# Designing a nanobody against an archaeal YhbY family protein

The nanobody in this study covers a helical face and two neighbouring loops on an archaeal RNA-binding protein of the YhbY family. The surface mixes acidic side chains with aliphatic and aromatic ones. All structures here are computed, and designs are judged better or poorer by prediction, with no affinity measured.

Target sequence: MSSVPDRVLKQAKSREFHPSVRIGKSGLTDTVIEEVVNQLKSRELVKVKMNKGLFEREQRSEVWSYIANETKSTLVLQRGNIGVLWRS

Starting nanobody: QVQLVESGGGSVQAGGSLRLSCAASGTISRFFAMGWFRQAPGKEREGVAALDMLRVKTYYADSVKGRFTVSLDNAKNTVYLQMNSLKPEDTALYYCAANDKISTDNLDPEDYQYWGQGTQVTVSA

Co-folded model of the target and the binder:
């Protein structure tokens, strides 16, 4: 967090940066975790979208932190049902 | 202030079936998992079955696999435990539990923060 470059933050906030992984009614499956890990092998940033209504607002930060830990990445943006993960 | 209320316990002959219910006082979408635990006299509380709502998976103790099924009715905020082919060894006080922290072992009672008062299941030979 304190080490996140401004260029990474700008990319993470870009309107042209679209989600490439979704968490749907099947939940946070091993397949979802593996997909994020695989994308992070070739991309510095991965944007993940949760379907609306999966989690309460107050639970979402814990879910994003869990995903970052499981994928060995850094959460650089959290905005509602959107999270951006960074491989430094 | 979430309350969990178990029902459906009772006495049954070996080979019989029971269905336990656990009604939550509020929406269960706030939980990451809900589970069933049991404690026989002189024994430690053990995990029986759990529904992980984050990972959308069910987990069962080896001793109940194939006989017990955990399920959810979201509209009623109620979790069920269908217990088939009951054995005297299944005799215990059964508890419903829920967690609002992500768990690495959904059958570990230490990972649960919300507990019901329990319902007794007695299986006679």
């Amino acid at each position: 967090m304190s080490s996140v470059p401004d260029r990474v933050l700008k990319q993470a906030k870009s309107r042209e940066f679209h989600p490439s992984v979704r968490i749907g009614k099947s939940g946070l499956t091993d397949t979802v975790i593996e997909e994020v890990v695989n994308q992070l092998k070739s991309r510095e940033l991965v944007k993940v979208k949760m379907n609306k209504g999966l989690f309460e607002r107050e639970q979402r930060s814990e879910v994003w932190s869990y995903i970052a830990n499981e994928t060995k990445s850094t959460l650089v943006l959290q905005r509602g049902n959107i999270g951006v993960l960074w491989r430094s | 202030q979430v309350q969990l209320v178990e029902s459906g316990g009772g006495s049954v002959q070996a080979g019989g079936s029971l269905r336990l219910s656990c009604a939550a006082s509020g929406t269960i979408s706030r939980f990451f998992a809900m589970g069933w635990f049991r404690q026989a006299p002189g024994k430690e509380r053990e995990g029986v079955a759990a529904l992980d709502m984050l990972r959308v998976k069910t987990y069962y103790a080896d001793s109940v696999k194939g006989r017990f099924t955990v399920s959810l009715d979201n509209a009623k905020n109620t979790v069920y435990l269908q217990m088939n082919s009951l054995k005297p060894e299944d005799t215990a006080l059964y508890y419903c539990a829920a967690n609002d922290k992500i768990s690495t072992d959904n059958l570990d009672p230490e990972d649960y923060q919300y507990w019901g008062q329990g319902t007794q299941v007695t299986v006679s030979a």

Residues are numbered sequentially along each chain, not by an antibody scheme. In the starting model, the binder's CDR1 meets target E56, Q59 and V63. CDR2 reaches target S26, L28, D30, F55, V63 and Y66, while CDR3 lies against target E62, V63 and Y66. Each round changes the binder and compares it with the baseline, the best design so far.

## Round 1: F to L at position 31, I to L at position 102

With these two leucines, the design is a far poorer predicted binder, and the starting baseline stands. Binder F31 in CDR1 only grazes target Q59, whereas I102 in CDR3 packs against E62, V63 and Y66 and hydrogen-bonds to E62 through its backbone. The variant cannot be placed confidently on the target. Leucine branches differently from isoleucine and may fit less well, but either change could be responsible.

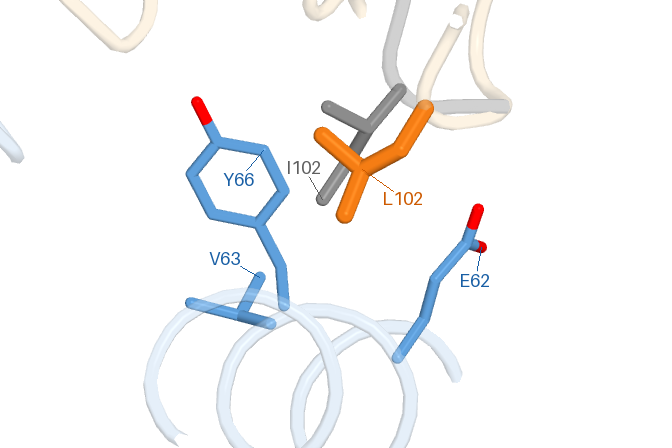
I to L at position 102 beside target E62, V63 and Y66, with the old side chain gray, the new one orange and target residues blue. These views use one predicted model apiece and draw its polar contacts as dashes; the discussion ignores those that don't recur across predictions.

## Round 2: R to K at position 55, I to D at position 102

This pair gives a much poorer predicted binder and is discarded. In the baseline, CDR2 residue R55 hydrogen-bonds to target Y66, and the shorter lysine may not reproduce that bond. Aspartate at 102 would put a negative charge on a hydrophobic patch beside target E62. Both explanations are inferences, since no reliable pose emerges.

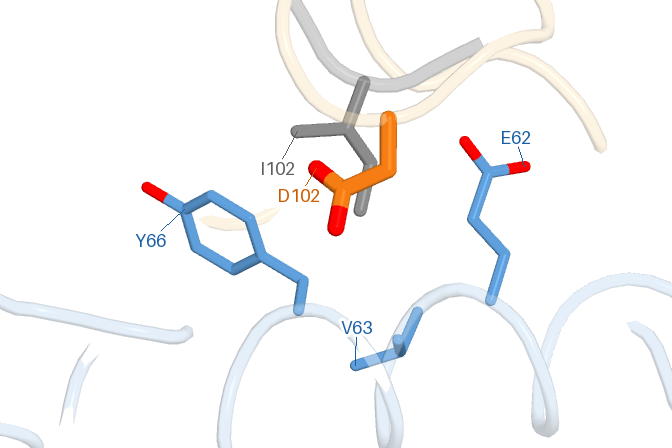
I to D at position 102, overlaid on the baseline pose, with target E62, V63 and Y66.

## Round 3: S to V at position 29, F to S at position 32, I to L at position 102

The triple variant is also a far poorer predicted binder, leaving the baseline in place. Valine lacks the hydroxyl of binder S29, which hydrogen-bonds to target E56. Serine can replace little of F32's packing on target Q59 and V63, and I102 is altered as well. With no dependable model of the complex, these possible costs cannot be separated.

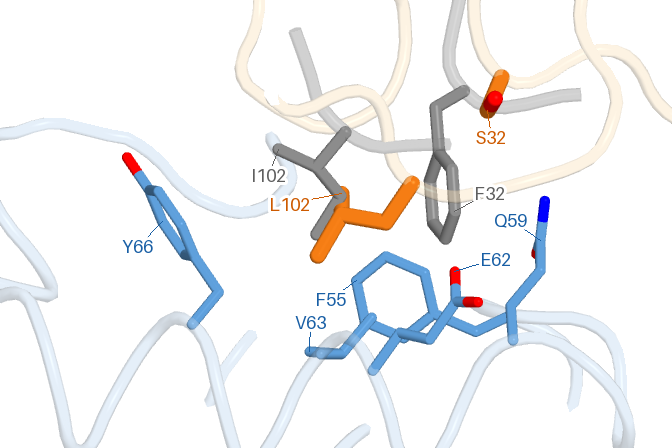
I to L at position 102 and F to S at position 32, with target F55, Q59, E62, V63 and Y66.

## Round 4: L to A at position 54

Shortening this CDR2 side chain makes a better predicted binder, which becomes the baseline. Binder L54 packs against target L28, F55, V63 and Y66. Alanine retains only the F55 packing, along with the hydrogen bond between its backbone and that of L28. Lost packing does not itself explain a gain, but leucine may crowd the site, and a methyl group may let the loop settle more comfortably.

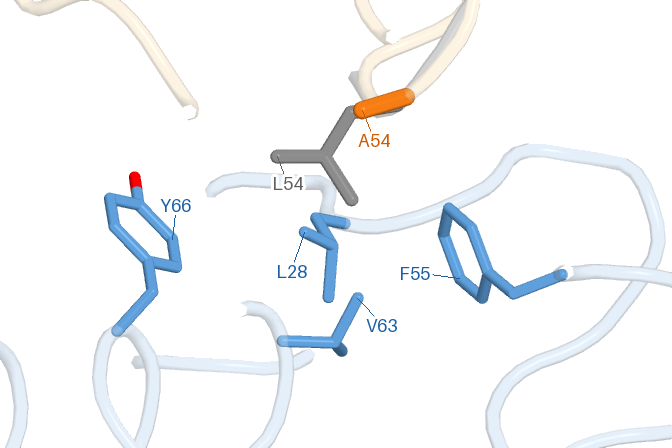
L to A at position 54 among target L28, F55, V63 and Y66.

## Round 5: R to L at position 30, K to Y at position 101

Removing these two positive charges yields a much poorer predicted binder, with an uncertain pose, and neither change is kept. In the baseline, binder R30 makes a backbone hydrogen bond to target Q59, and K101 in CDR3 lies against target E62. Basic side chains plausibly suit this glutamate-rich face better than leucine and tyrosine do.

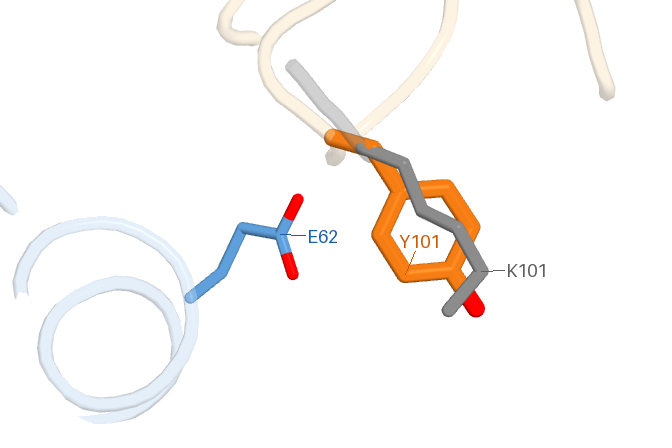
K to Y at position 101, overlaid on the baseline pose, beside target E62.

## Round 6: R to K at position 30, D to N at position 105

The result is a better predicted binder, and both changes enter the baseline. Binder K30 gives up the backbone bond to target Q59 and only brushes E58 and Q59. Position 105 in CDR3 makes no lasting contact before or after. The contacts therefore do not account for the gain, although removing a negative charge while keeping a positive one may help near an acidic surface.

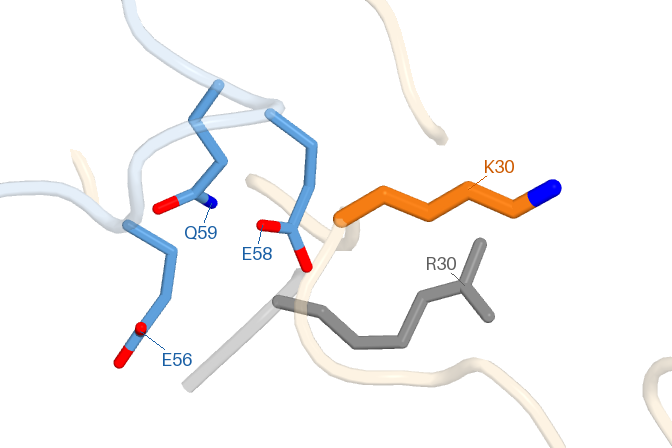
R to K at position 30 near target E56, E58 and Q59.

## Round 7: N to D at position 99, T to K at position 104, E to S at position 110

This variant is a comparable predicted binder, so the baseline is retained. None of the three CDR3 positions holds a steady contact with the target in either design. Charge is rearranged without forming a new interaction, which is consistent with the unchanged outcome.

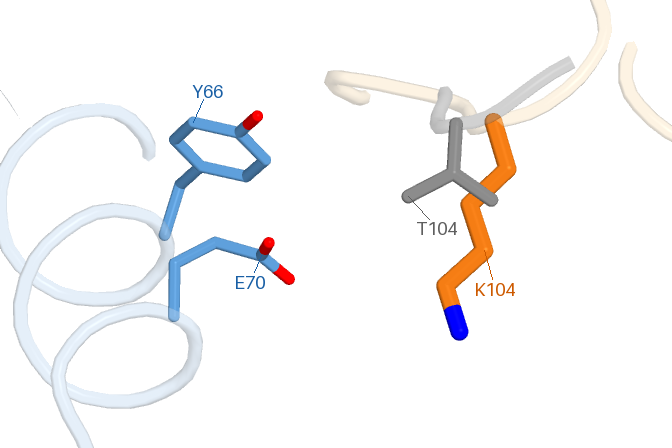
T to K at position 104, with target Y66 and E70.

## Round 8: M to L at position 53, D to E at position 100, S to L at position 103

Together these make a poorer predicted binder and are dropped. Binder L53 in CDR2 gains a faint contact with target F55. In CDR3, position 100 loses its faint contact with E62, and position 103 still makes no steady contact. Elsewhere, binder A54 stops packing on F55 and I102 on V63, suggesting that changes at the margin can disturb the centre.

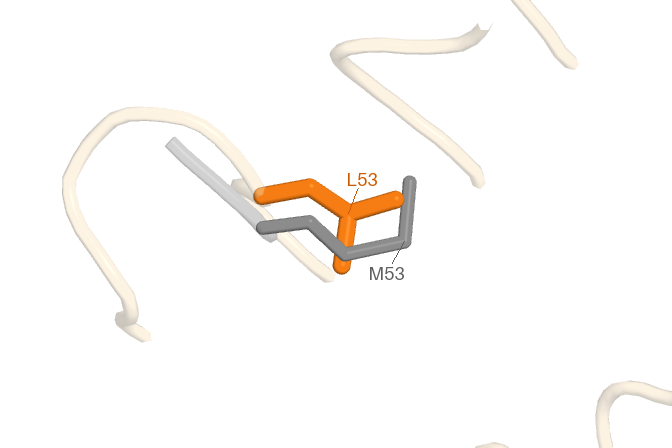
M to L at position 53, with no target residue close enough to draw.

## Round 9: K to D at position 101, I to F at position 102

Changing these neighbours produces a far poorer predicted binder that cannot be positioned reliably, and the baseline holds. Binder K101 rests on target E62, which would tend to repel an aspartate. Phenylalanine keeps position 102 hydrophobic, but its ring may be too large for the space beside target E62, V63 and Y66.

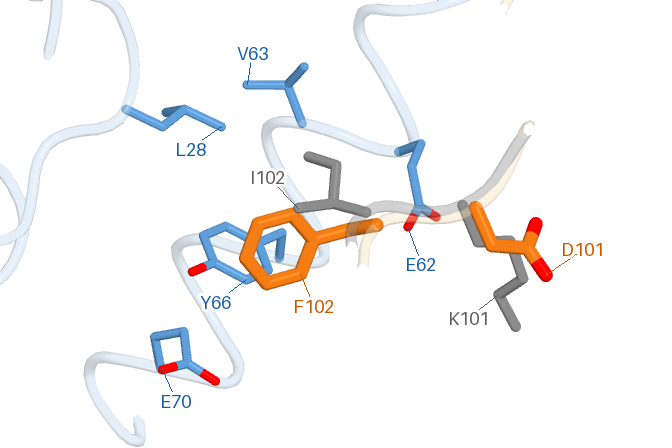
K to D at position 101 and I to F at position 102, overlaid on the baseline pose, with target L28, E62, V63, Y66 and E70.

## Round 10: S to H at position 29, A to P at position 54, R to N at position 55

This combination is a much poorer predicted binder and is set aside without a credible pose. In the baseline, binder S29 packs on target E56 and hydrogen-bonds to E58 and Q59, a setting that histidine may crowd. Proline has no backbone NH and restricts the loop, which could disrupt A54's bond with target L28. Asparagine has less reach than R55, which touches L28 and bonds to Y66.

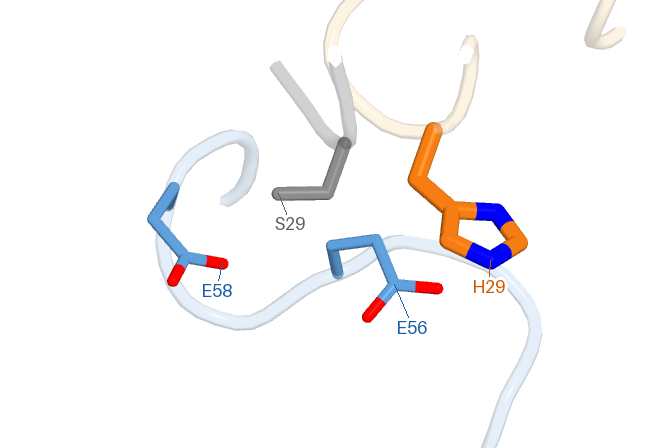
S to H at position 29 beside target E56 and E58.

## Round 11: F to I at position 32, I to K at position 102

The design becomes a far poorer predicted binder, so neither change survives. In the baseline, binder F32 packs on target F55, Q59, E62 and V63, next to the patch covered by I102. Lysine might complement E62, but it is probably a poor substitute for compact hydrophobic packing on V63 and Y66. The pose is too uncertain to show which change matters more.

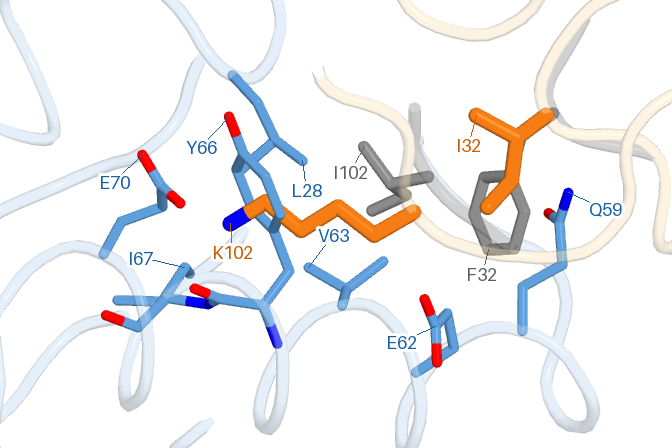
F to I at position 32 and I to K at position 102, overlaid on the baseline pose, with target L28, Q59, E62, V63, Y66, I67 and E70.

## Round 12: M to L at position 53

On its own, this change gives a poorer predicted binder, and methionine stays. Neither side chain touches the target steadily, and binder R55 even gains packing on target Y66. The contacts leave the decline unexplained, though an indirect effect on the shape of CDR2 is possible.

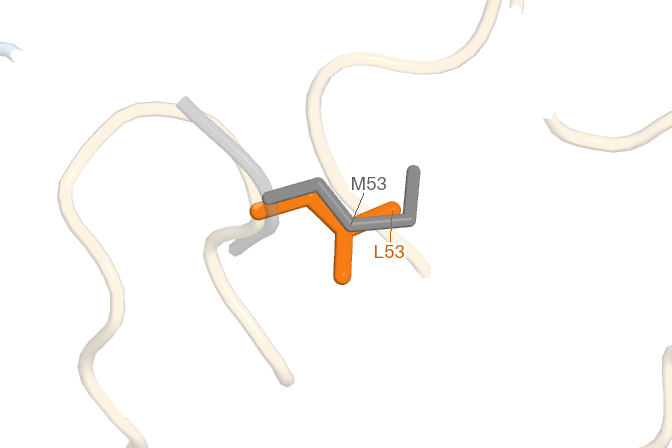
M to L at position 53, with no target residue within drawing range.

## Round 13: S to Y at position 29, F to P at position 32

These CDR1 changes lead to a much poorer predicted binder with no trustworthy pose, and are not carried forward. Tyrosine keeps a hydroxyl but holds it much farther out than binder S29 does, probably too far for the bond to target E58. Proline removes the ring that covers target F55 and V63 and may also bend the loop.

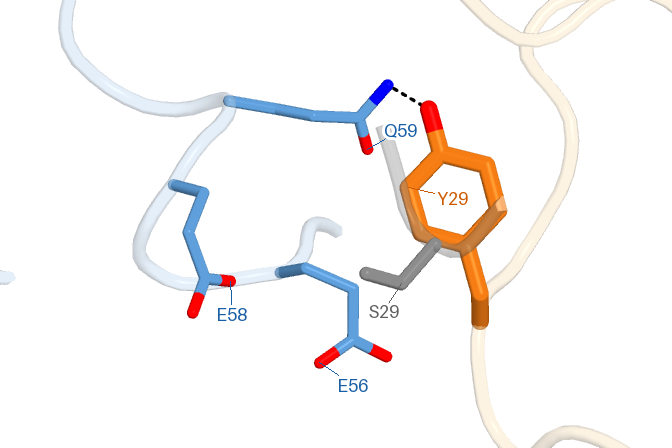
S to Y at position 29 near target E56, E58 and Q59.

## Round 14: F to L at position 32, T to K at position 104, D to N at position 111

This variant is a better predicted binder, and all three changes join the baseline. Binder K104 forms a salt bridge with target E70, where threonine had no steady contact. L32 keeps the packing on Q59 and E62 but not on F55 or V63, and N111 in CDR3, like the aspartate before it, makes no steady contact. Binder A54 also loses its packing on F55, and R55 its packing on L28.

The salt bridge is an attractive explanation, but K104 brings neither a bridge nor a gain in round 7. Its value may depend on the accompanying changes, and none can be credited alone.

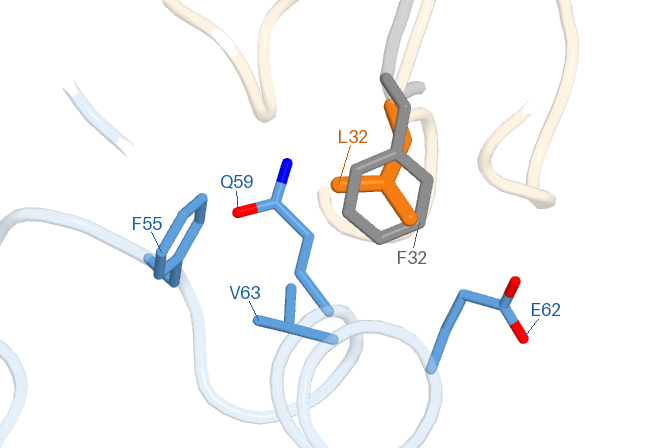
F to L at position 32, with target F55, Q59, E62 and V63.

## Round 15: M to L at position 53, N to D at position 99, D to E at position 100

The outcome is a similar predicted binder, and the baseline is unchanged. Binder position 53 still grazes target F55, position 100 still grazes E62, and position 99 has no steady contact. I102 loses its packing on E62 without an evident cost. The penalty seen with L53 in round 12 thus seems to depend on the surrounding sequence.

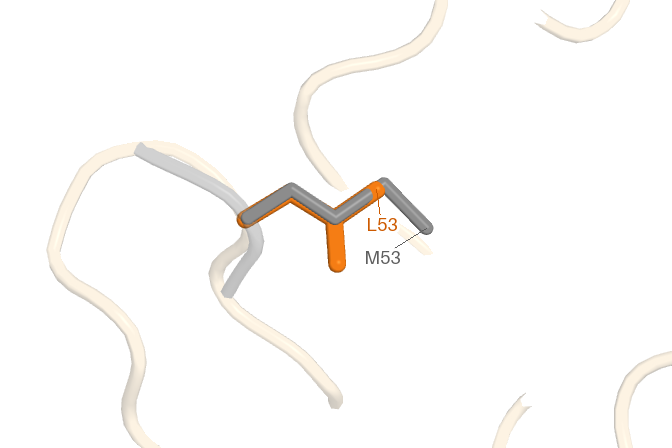
M to L at position 53, with no target residue near enough to appear.

## Round 16: K to R at position 30, A to L at position 54, R to I at position 55

The variant is a far poorer predicted binder, lacks a convincing pose and is rejected. It restores two starting residues, at a position that brushes target E58 and Q59 and one that bonds to the backbone of L28. Both are compatible with a pose in the starting design, so suspicion falls on I55, whose side chain cannot hydrogen-bond to target Y66. Renewed crowding by L54 may contribute.

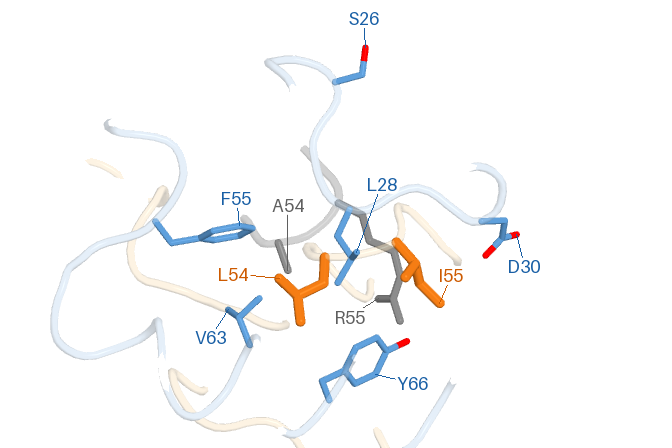
A to L at position 54 and R to I at position 55, with target S26, L28, D30, F55, V63 and Y66.

## The resulting design

The best design is that of round 14, carrying K30, L32, A54, K104, N105 and N111. It is a far better predicted binder than the starting nanobody, although confidence in its modelled interface is only moderate.

Final nanobody: QVQLVESGGGSVQAGGSLRLSCAASGTISKFLAMGWFRQAPGKEREGVAALDMARVKTYYADSVKGRFTVSLDNAKNTVYLQMNSLKPEDTALYYCAANDKISKNNLDPENYQYWGQGTQVTVSA

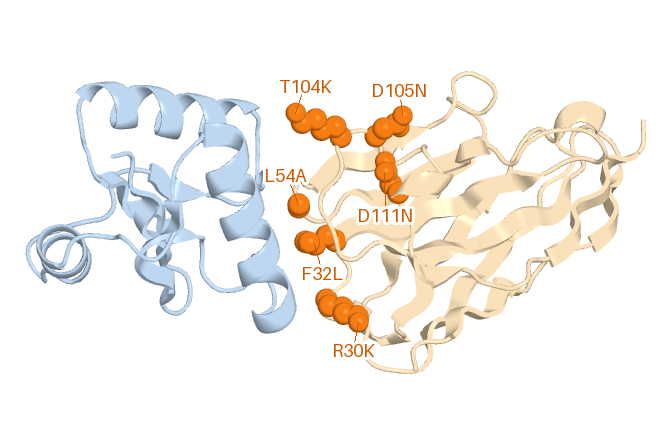
The whole final complex, with the target pale blue, the binder pale orange and side chains that differ from the start as orange spheres.

## What this target wants from a binder

The predictions favor a compact hydrophobic side chain, binder I102, against target E62, V63 and Y66. Every variant replacing it fares much worse, though always with other changes present. In CDR2 they favor a small A54 whose backbone pairs with target L28, flanked by R55 hydrogen-bonding to Y66 and, one residue on, V56 packing against S26. In CDR1, the small polar S29 bonds to target E58, the backbone of F31 bonds to Q59, and L32 packs on Q59 and E62.

Around this centre, the predictions favor positive charge, with binder K101 and K104 forming salt bridges to target E62 and E70. They argue against leucine at 54 and, less directly, against acidic residues at 101 or 102, bulky residues at 29, proline at 32 or 54, and loss of the arginine at 55. More packing is not always favored, since the only single change that improves predicted binding makes a side chain smaller.